User: The target is the aldehyde dehydrogenase PaaZ from Actinomycetes.

Target sequence: MTEKSVREFAELTWDRHPLHLDPAYAAQTRFGGQIAHGALMLSLLLGLVKLDPRYVQCFYGLDDLKFRVPTYFGDIVRASSEVTEVRPRPDGQTAVVTCRGELKNQDDTTVLTGLFSFLVGGESTPASQAN

Starting nanobody: QVQLVESGGALVQPGGSLRLSCAASGFTFDNYVTRWYRQAPGKEREWVAGINSNTGVTSYEDSVKGRFTISRDDARNTVYLQMNSLKPEDTAVYYCAAIIYDLDEGFNARIYWGQGTQVTVSS

Computed backbone of the complex, before any changes:
Amino acid sequence: MTEKSVREFAELTWDRHPLHLDPAYAAQTRFGGQIAHGALMLSLLLGLVKLDPRYVQCFYGLDDLKFRVPTYFGDIVRASSEVTEVRPRPDGQTAVVTCRGELKNQDDTTVLTGLFSFLVGGESTPASQAN
Amino acid sequence: QVQLVESGGALVQPGGSLRLSCAASGFTFDNYVTRWYRQAPGKEREWVAGINSNTGVTSYEDSVKGRFTISRDDARNTVYLQMNSLKPEDTAVYYCAAIIYDLDEGFNARIYWGQGTQVTVSS
Repeated sequence: MTEKSVREFAELTWDRHPLHLDPAYAAQTRFGGQIAHGALMLSLLLGLVKLDPRYVQCFYGLDDLKFRVPTYFGDIVRASSEVTEVRPRPDGQTAVVTCRGELKNQDDTTVLTGLFSFLVGGESTPASQAN
Repeated sequence: QVQLVESGGALVQPGGSLRLSCAASGFTFDNYVTRWYRQAPGKEREWVAGINSNTGVTSYEDSVKGRFTISRDDARNTVYLQMNSLKPEDTAVYYCAAIIYDLDEGFNARIYWGQGTQVTVSS
């Protein structure tokens, strides 16, 4: 996680809270220093799990999002996911797949967890799911 | 009350060795991780190495694996970074940090920073 990424995310999203951008302000908070936006860390998890465009149609929903520890500048994170549920939709061609997602830092400490749902299938169902 | 003081930064030649120290005061070594970070001019801060206070497990960023060793001396409340086979790319200010996690309370951790020590690898 870089200071540049945090400043770019703040510019893109207009979330300019001094907790993320002002070292003097952040040093006096309970965190002791600047931290990345929670929403930035969530977005990184989605990017790192590398959704397959051949059969994932969209990000469908999110439940039970929990932030466990902050991310400081210089920190390294990695993502993992595990499919926990597949719910066929009434159209008979698509399904909602729910995954338990997790982001961990370099200390093997959990940064965030959540239940991430994706709409899959439809006219793009064929070969990617056969593998 | 918590203080971390780095020392041992110096100018060394490529291929040389250097040992950094991080002396801690104002807390015990329970339930936290000690980390070394570094930041070169015009570059982003990067994590270098870490050691868990309870388990003693160590971890390293890929570019320093096999060259750097993190260790601790509980009797002196000090964490060391032994740096061998130093390269010009290792030139940076090195920061010691302690991160205390409260795993029973969501989104609760605190970092304490040292002031940094300069390492310069140049002929």

Model: All structures and binding effects here are computed predictions, not experimental measurements.

User: What does G106P do in the nanobody's CDR3?

Model: G106 only grazes the target's F67 and R68. With proline the modelled interface improves, and this variant becomes the current lead. P106 brushes target R30, and the backbone of neighbouring binder F107 gains a hydrogen bond to that arginine. Proline may help by restricting the loop to a suitable shape.

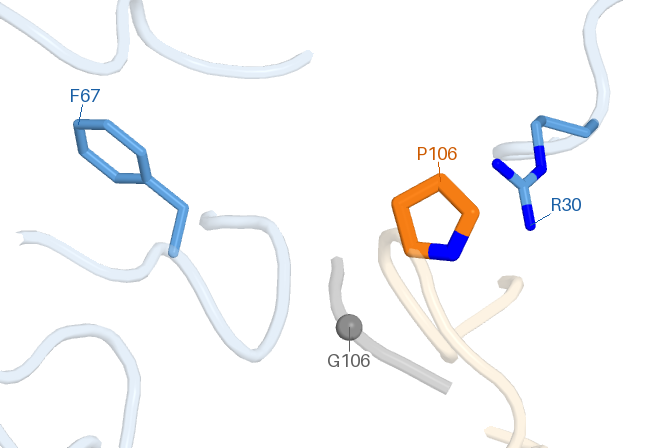
G106P is shown with target R30 and F67, with the old residue gray, the new one orange and the target's residues blue. The close-ups each come from a single predicted structure, whose polar contacts are dashed; some don't hold up in repeat predictions, and the text doesn't count them.

User: What about R35N, in CDR1?

Model: R35 forms salt bridges with target D75 and D107. Predicted binding is far weaker with asparagine, so arginine stays. No reliable pose emerges, probably because a short, neutral side chain cannot bridge the two carboxylates.

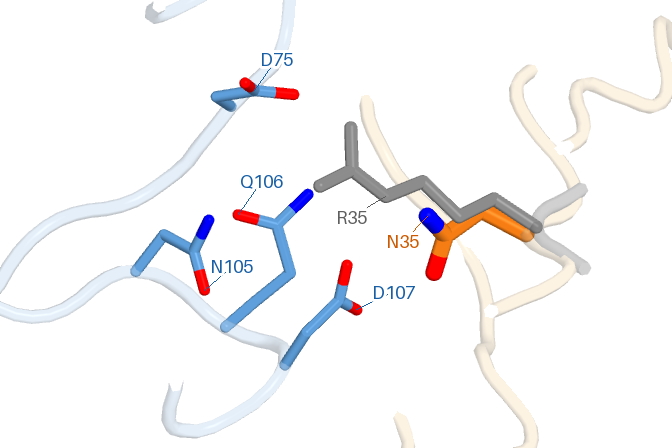
R35N is laid onto the earlier pose beside target D75, N105, Q106 and D107.

User: How does E105L fare in CDR3?

Model: In the current lead, E105 has no persistent contact with the target. Predicted binding is essentially unchanged, and glutamate is kept. Leucine finds no steady partner either, which may be why removing the charge matters little.

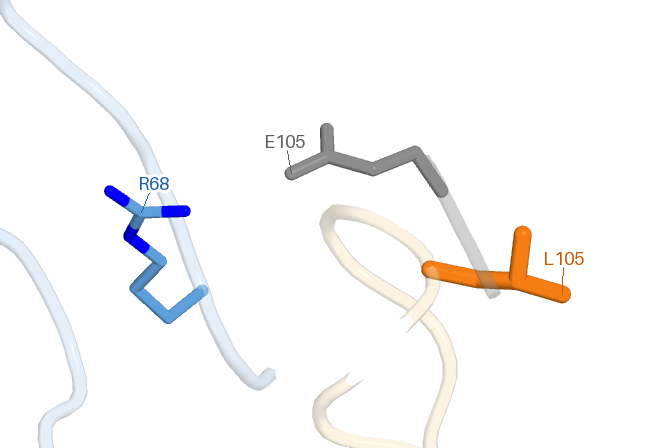
E105L is shown with target R68.

User: And R35G?

Model: This removes the side chain that pairs with target D75 and D107. The predicted loss is large, and the current lead stands. The variant cannot be placed with confidence, presumably because glycine offers neither charge nor reach.

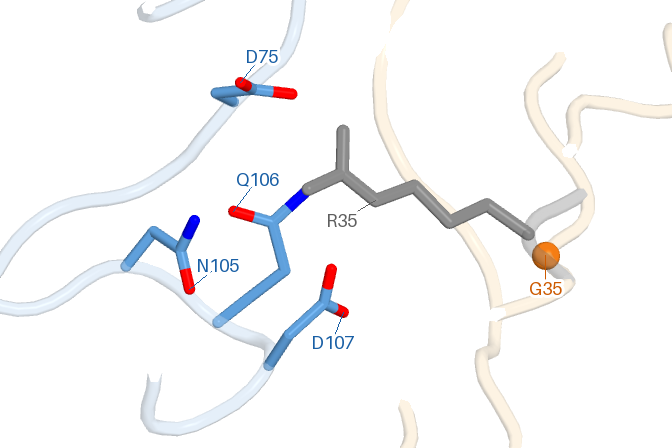
R35G is overlaid on the earlier pose near target D75 and D107.

User: What happens with I111W in CDR3?

Model: I111 rests against target G32 and Y72, and its backbone hydrogen-bonds to Y72 and the backbone of target F31. The modelled interface deteriorates sharply, so isoleucine remains. Tryptophan packs against and hydrogen-bonds to Y72, but the F31 bond disappears and the pose shifts. Binder N52, V57 and S59 gain contacts along target Q106 to D108, while framework Y37 loses target G74 and D75, and framework E44 stops packing against target T2. The bulky ring probably pushes the nanobody out of position.

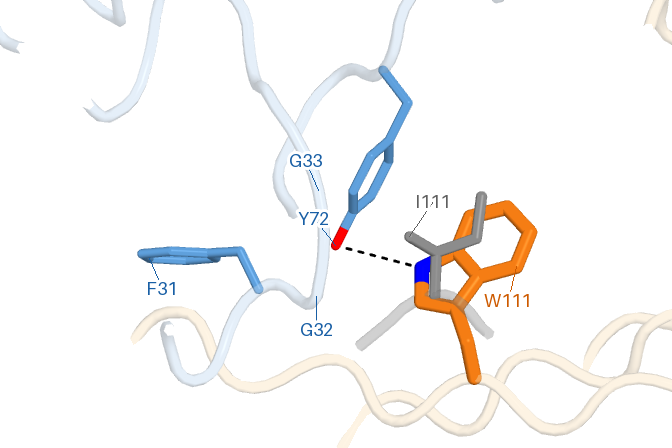
I111W is shown with target F31, G32, G33 and Y72.

User: What about I111L?

Model: This puts an isomer of isoleucine beside target F31, G32 and Y72. It is predicted to destabilize the complex severely and is dropped. There is no trustworthy pose to inspect, but the result suggests that isoleucine's beta-branched shape matters beyond its size and hydrophobicity.

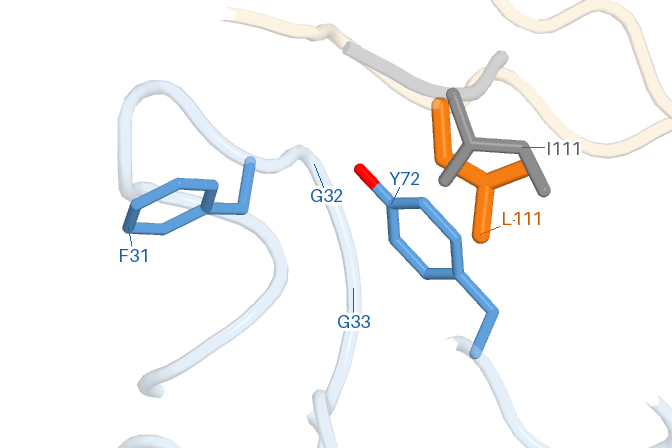
I111L is shown with target F31, G32, G33 and Y72.

User: How does F107D compare, also in CDR3?

Model: F107 lies against target F31, F67, R68, V69 and P70, with its backbone bonded to target R30. Predicted binding is weaker, so the current lead holds. The new aspartate only skims F31, F67 and R68, and binder I99 loses its packing against target Y72. A small, charged group probably suits this largely nonpolar patch poorly.

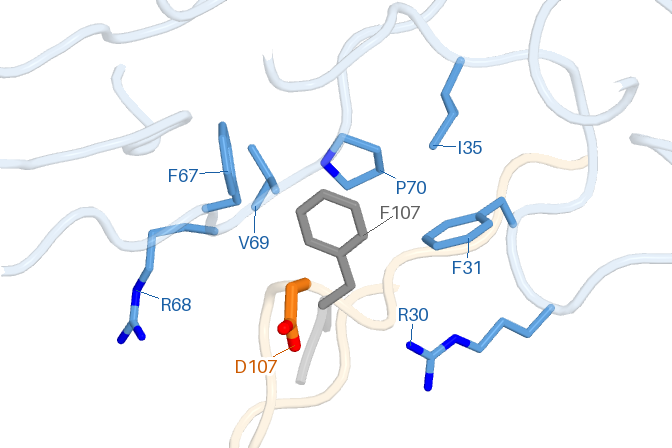
F107D is shown with target F31, F67, R68, V69 and P70.

User: And R110W, further along that loop?

Model: R110 hydrogen-bonds to the backbone of target T29 and R30 and lies along R30 to G32. The modelled interface fares about the same, and arginine is retained. Tryptophan keeps only the packing against target F31, suggesting that those hydrogen bonds add little or that the ring compensates.

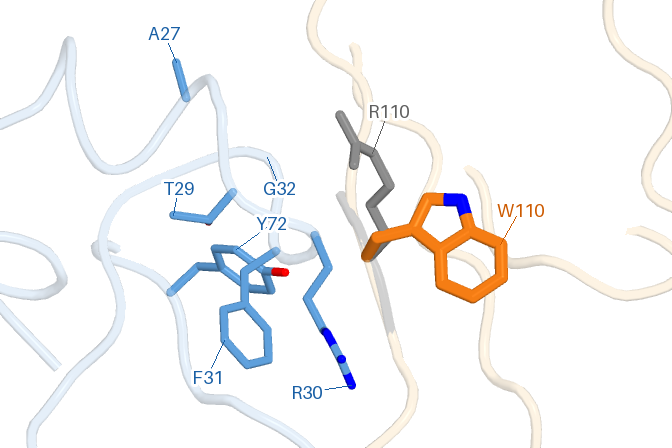
R110W is shown with target T29, R30, F31 and G32.

User: What does F107L do?

Model: It replaces the ring lying against target F31 and F67 to P70. Predicted binding holds level, leaving the current lead in place. Leucine contacts target F31, F67 and V69, and exchanges the hydrogen bond to target R30 for one with the backbone of target R68. The patch apparently accepts a hydrophobic side chain that is not aromatic.

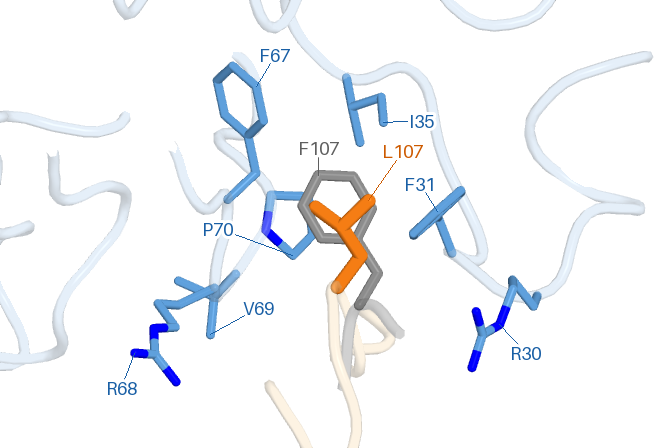
F107L is shown with target R30, F31, F67, R68 and V69.

User: How about R35F?

Model: The salt bridges to target D75 and D107 are again the contacts in question. Phenylalanine brings a large predicted loss and is not adopted. No dependable pose results, which suggests that bulk cannot stand in for positive charge.

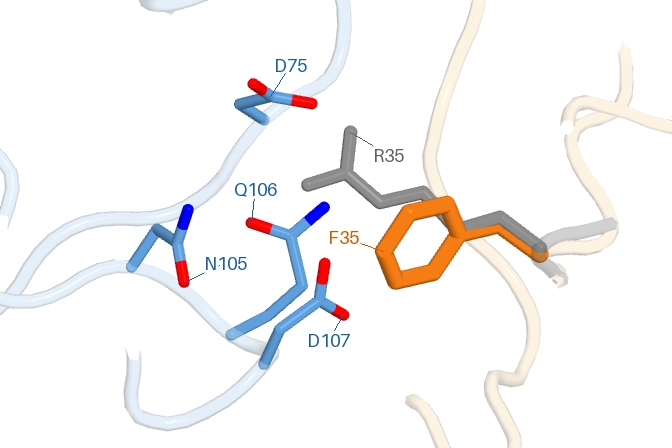
R35F is placed on the earlier pose beside target D75 and D107.

User: What comes of V33A, nearby in CDR1?

Model: V33 sits against target D107. There is no clear predicted gain or loss, so valine stays. Alanine scarcely reaches that aspartate, while binder S59 gains a hydrogen bond to the backbone of target Q106. The valine contact seems to contribute little.

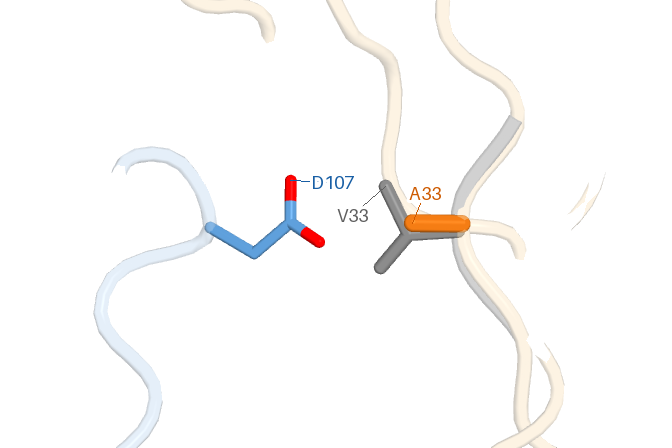
V33A is shown with target D107.

User: And Y101Q, in CDR3?

Model: Y101 touches the target's V69 and T109 and hydrogen-bonds to its D107. Predicted binding is much the same, and tyrosine is kept. Glutamine makes only glancing contact with V69 and T109, so the ring's interactions appear dispensable.

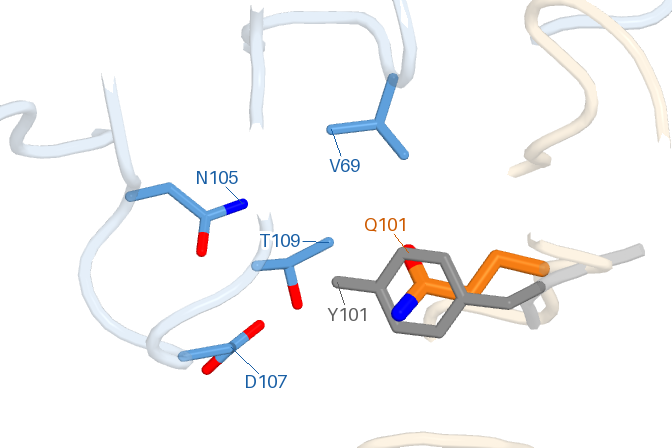
Y101Q is shown with target V69, N105, D107 and T109.

User: What does A109L do in the same loop?

Model: A109 nestles against target V69 and P70. The modelled interface deteriorates, so alanine remains. Leucine touches the same residues, and binder R110 gains a hydrogen bond to the backbone of target A27. However, binder I99 loses target Y72, and binder Y101 loses its packing with target V69 and its bond to target D107. The extra bulk probably displaces other parts of CDR3.

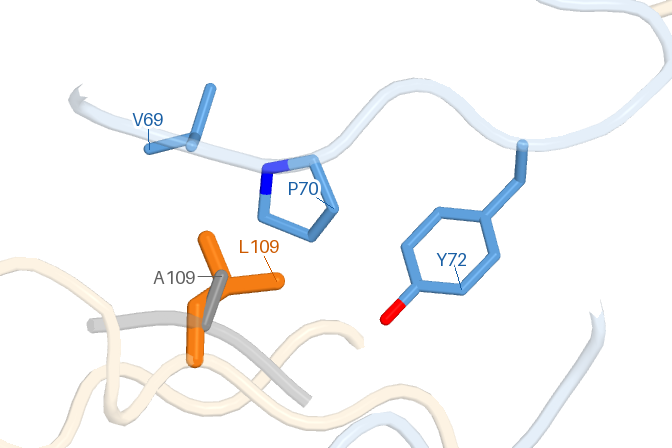
A109L is shown with target V69, P70 and Y72.

User: How does R35P fare?

Model: Proline replaces the arginine bridging target D75 and D107. Predicted binding is much weaker, and the variant is set aside. It has no convincing pose. Proline may strain the backbone, but the missing charge is the likelier cause, since asparagine, glycine and phenylalanine fare similarly.

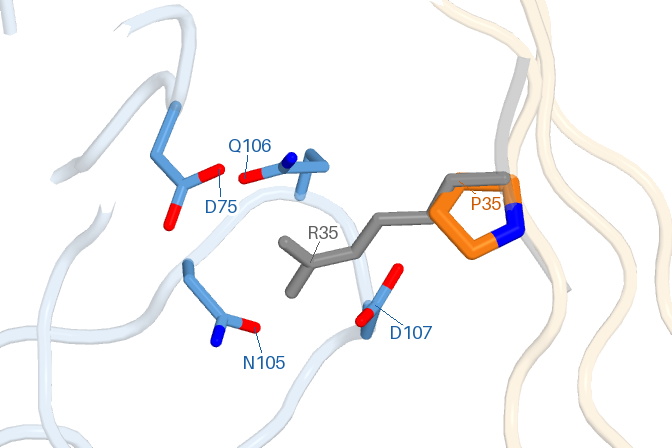
R35P is superimposed on the earlier pose near target D75 and D107.

User: What about Y101G?

Model: This deletes the side chain touching target V69, D107 and T109. The predicted effect is neutral, and the current lead is unchanged. Glycine makes no lasting target contact, reinforcing the inference that this position carries little of the interface.

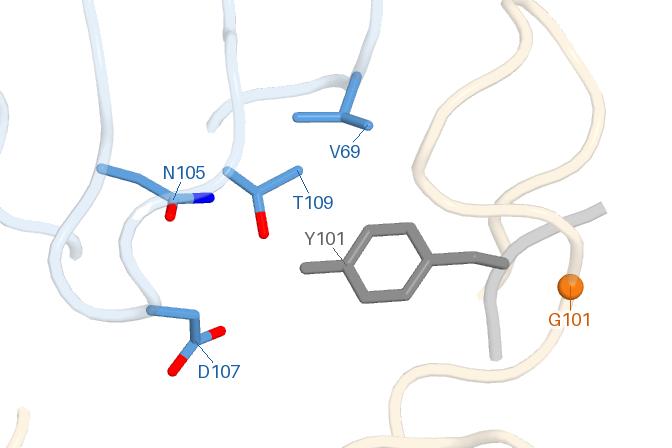
Y101G is shown with target V69, N105, D107 and T109.

User: And F107M?

Model: F107 covers target F31 and F67 to P70 and bonds through its backbone to target R30. Methionine is predicted to stabilize the complex and joins G106P in the current lead. It keeps the R30 bond, packs against target F31, F67, V69 and P70, and adds a backbone-to-backbone hydrogen bond with target R68. Leucine also makes that bond, so methionine's advantage may lie in a flexible chain that allows it without giving up R30 and P70.

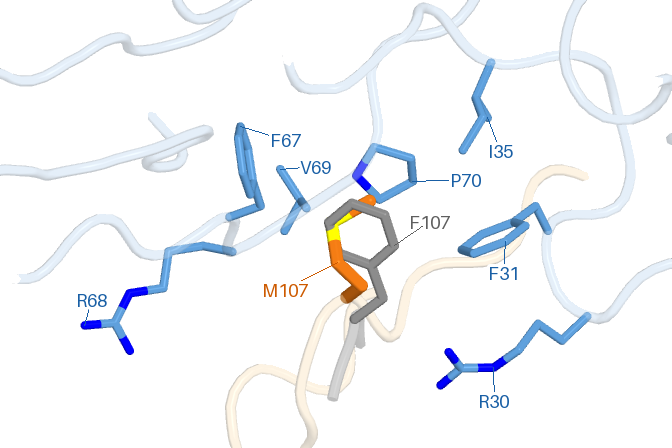
F107M is shown with target R30, F31, F67, R68, V69 and P70.

User: With methionine in place, what does I111W do?

Model: I111 now packs against target Y72 and still pairs with the backbone of target F31. The predicted loss is again large, so isoleucine stays. Tryptophan touches and hydrogen-bonds to Y72 but forfeits the F31 bond. Binder S59 gains a bond to target Q106, while framework Y37 loses target G74 and framework E44 loses target T2 and E3. A poor local fit seems to disturb distant contacts.

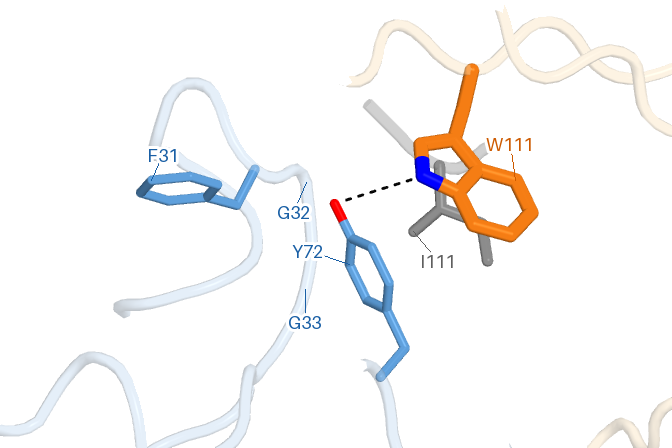
I111W is shown with target F31, G32, G33 and Y72.

User: What happens with N108G in CDR3?

Model: N108 hydrogen-bonds to target R30. Predicted binding is stronger with glycine, making this variant the current lead. G108 pairs backbone to backbone with target R68, and binder E105 gains a salt bridge to R30. Glycine's conformational freedom probably lets the loop settle against the target's backbone.

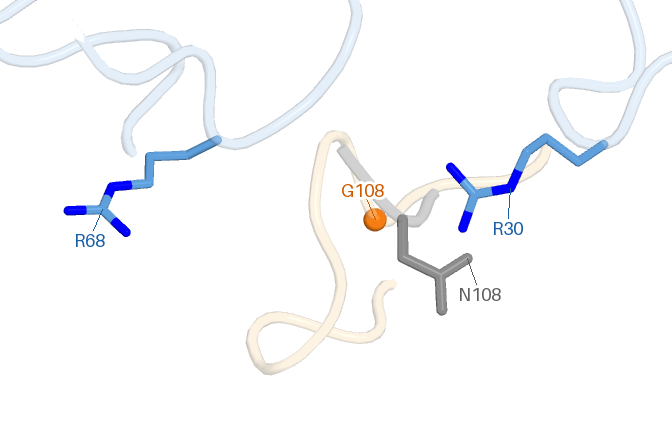
N108G is shown with target R30 and R68.

User: Which design ranks best overall?

Model: G106P+F107M+N108G does, with a confidently modelled interface and far stronger predicted binding than the start.

Its sequence: QVQLVESGGALVQPGGSLRLSCAASGFTFDNYVTRWYRQAPGKEREWVAGINSNTGVTSYEDSVKGRFTISRDDARNTVYLQMNSLKPEDTAVYYCAAIIYDLDEPMGARIYWGQGTQVTVSS

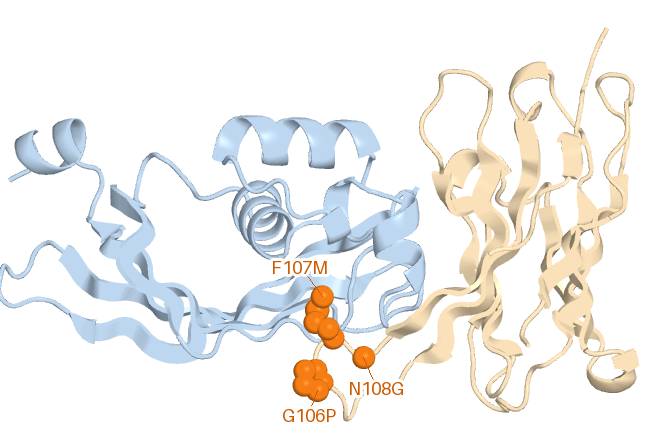
The whole complex shows the target in pale blue, the nanobody in pale orange and G106P+F107M+N108G as orange spheres.

User: What does this target want from a binder?

Model: The predictions favor arginine at binder position 35, pairing with target D75 and D107, and isoleucine at 111, beside target F31 and Y72. At binder position 107 they favor a hydrophobic side chain for the target's F31, F67, V69 and P70, with methionine the best of those tried. Proline at 106, glycine at 108 and a small residue at 109 appear to shape the surrounding loop. Framework Y37, E44 and W47 also contact the target, though no variant tests them.

Binder positions 33, 101, 105 and 110 tolerate the substitutions tried, although E105L is tested only in a lead lacking the salt bridge to target R30. The predictions argue against removing the charge at binder position 35, reshaping 111, placing an acid at 107 or adding bulk at 109.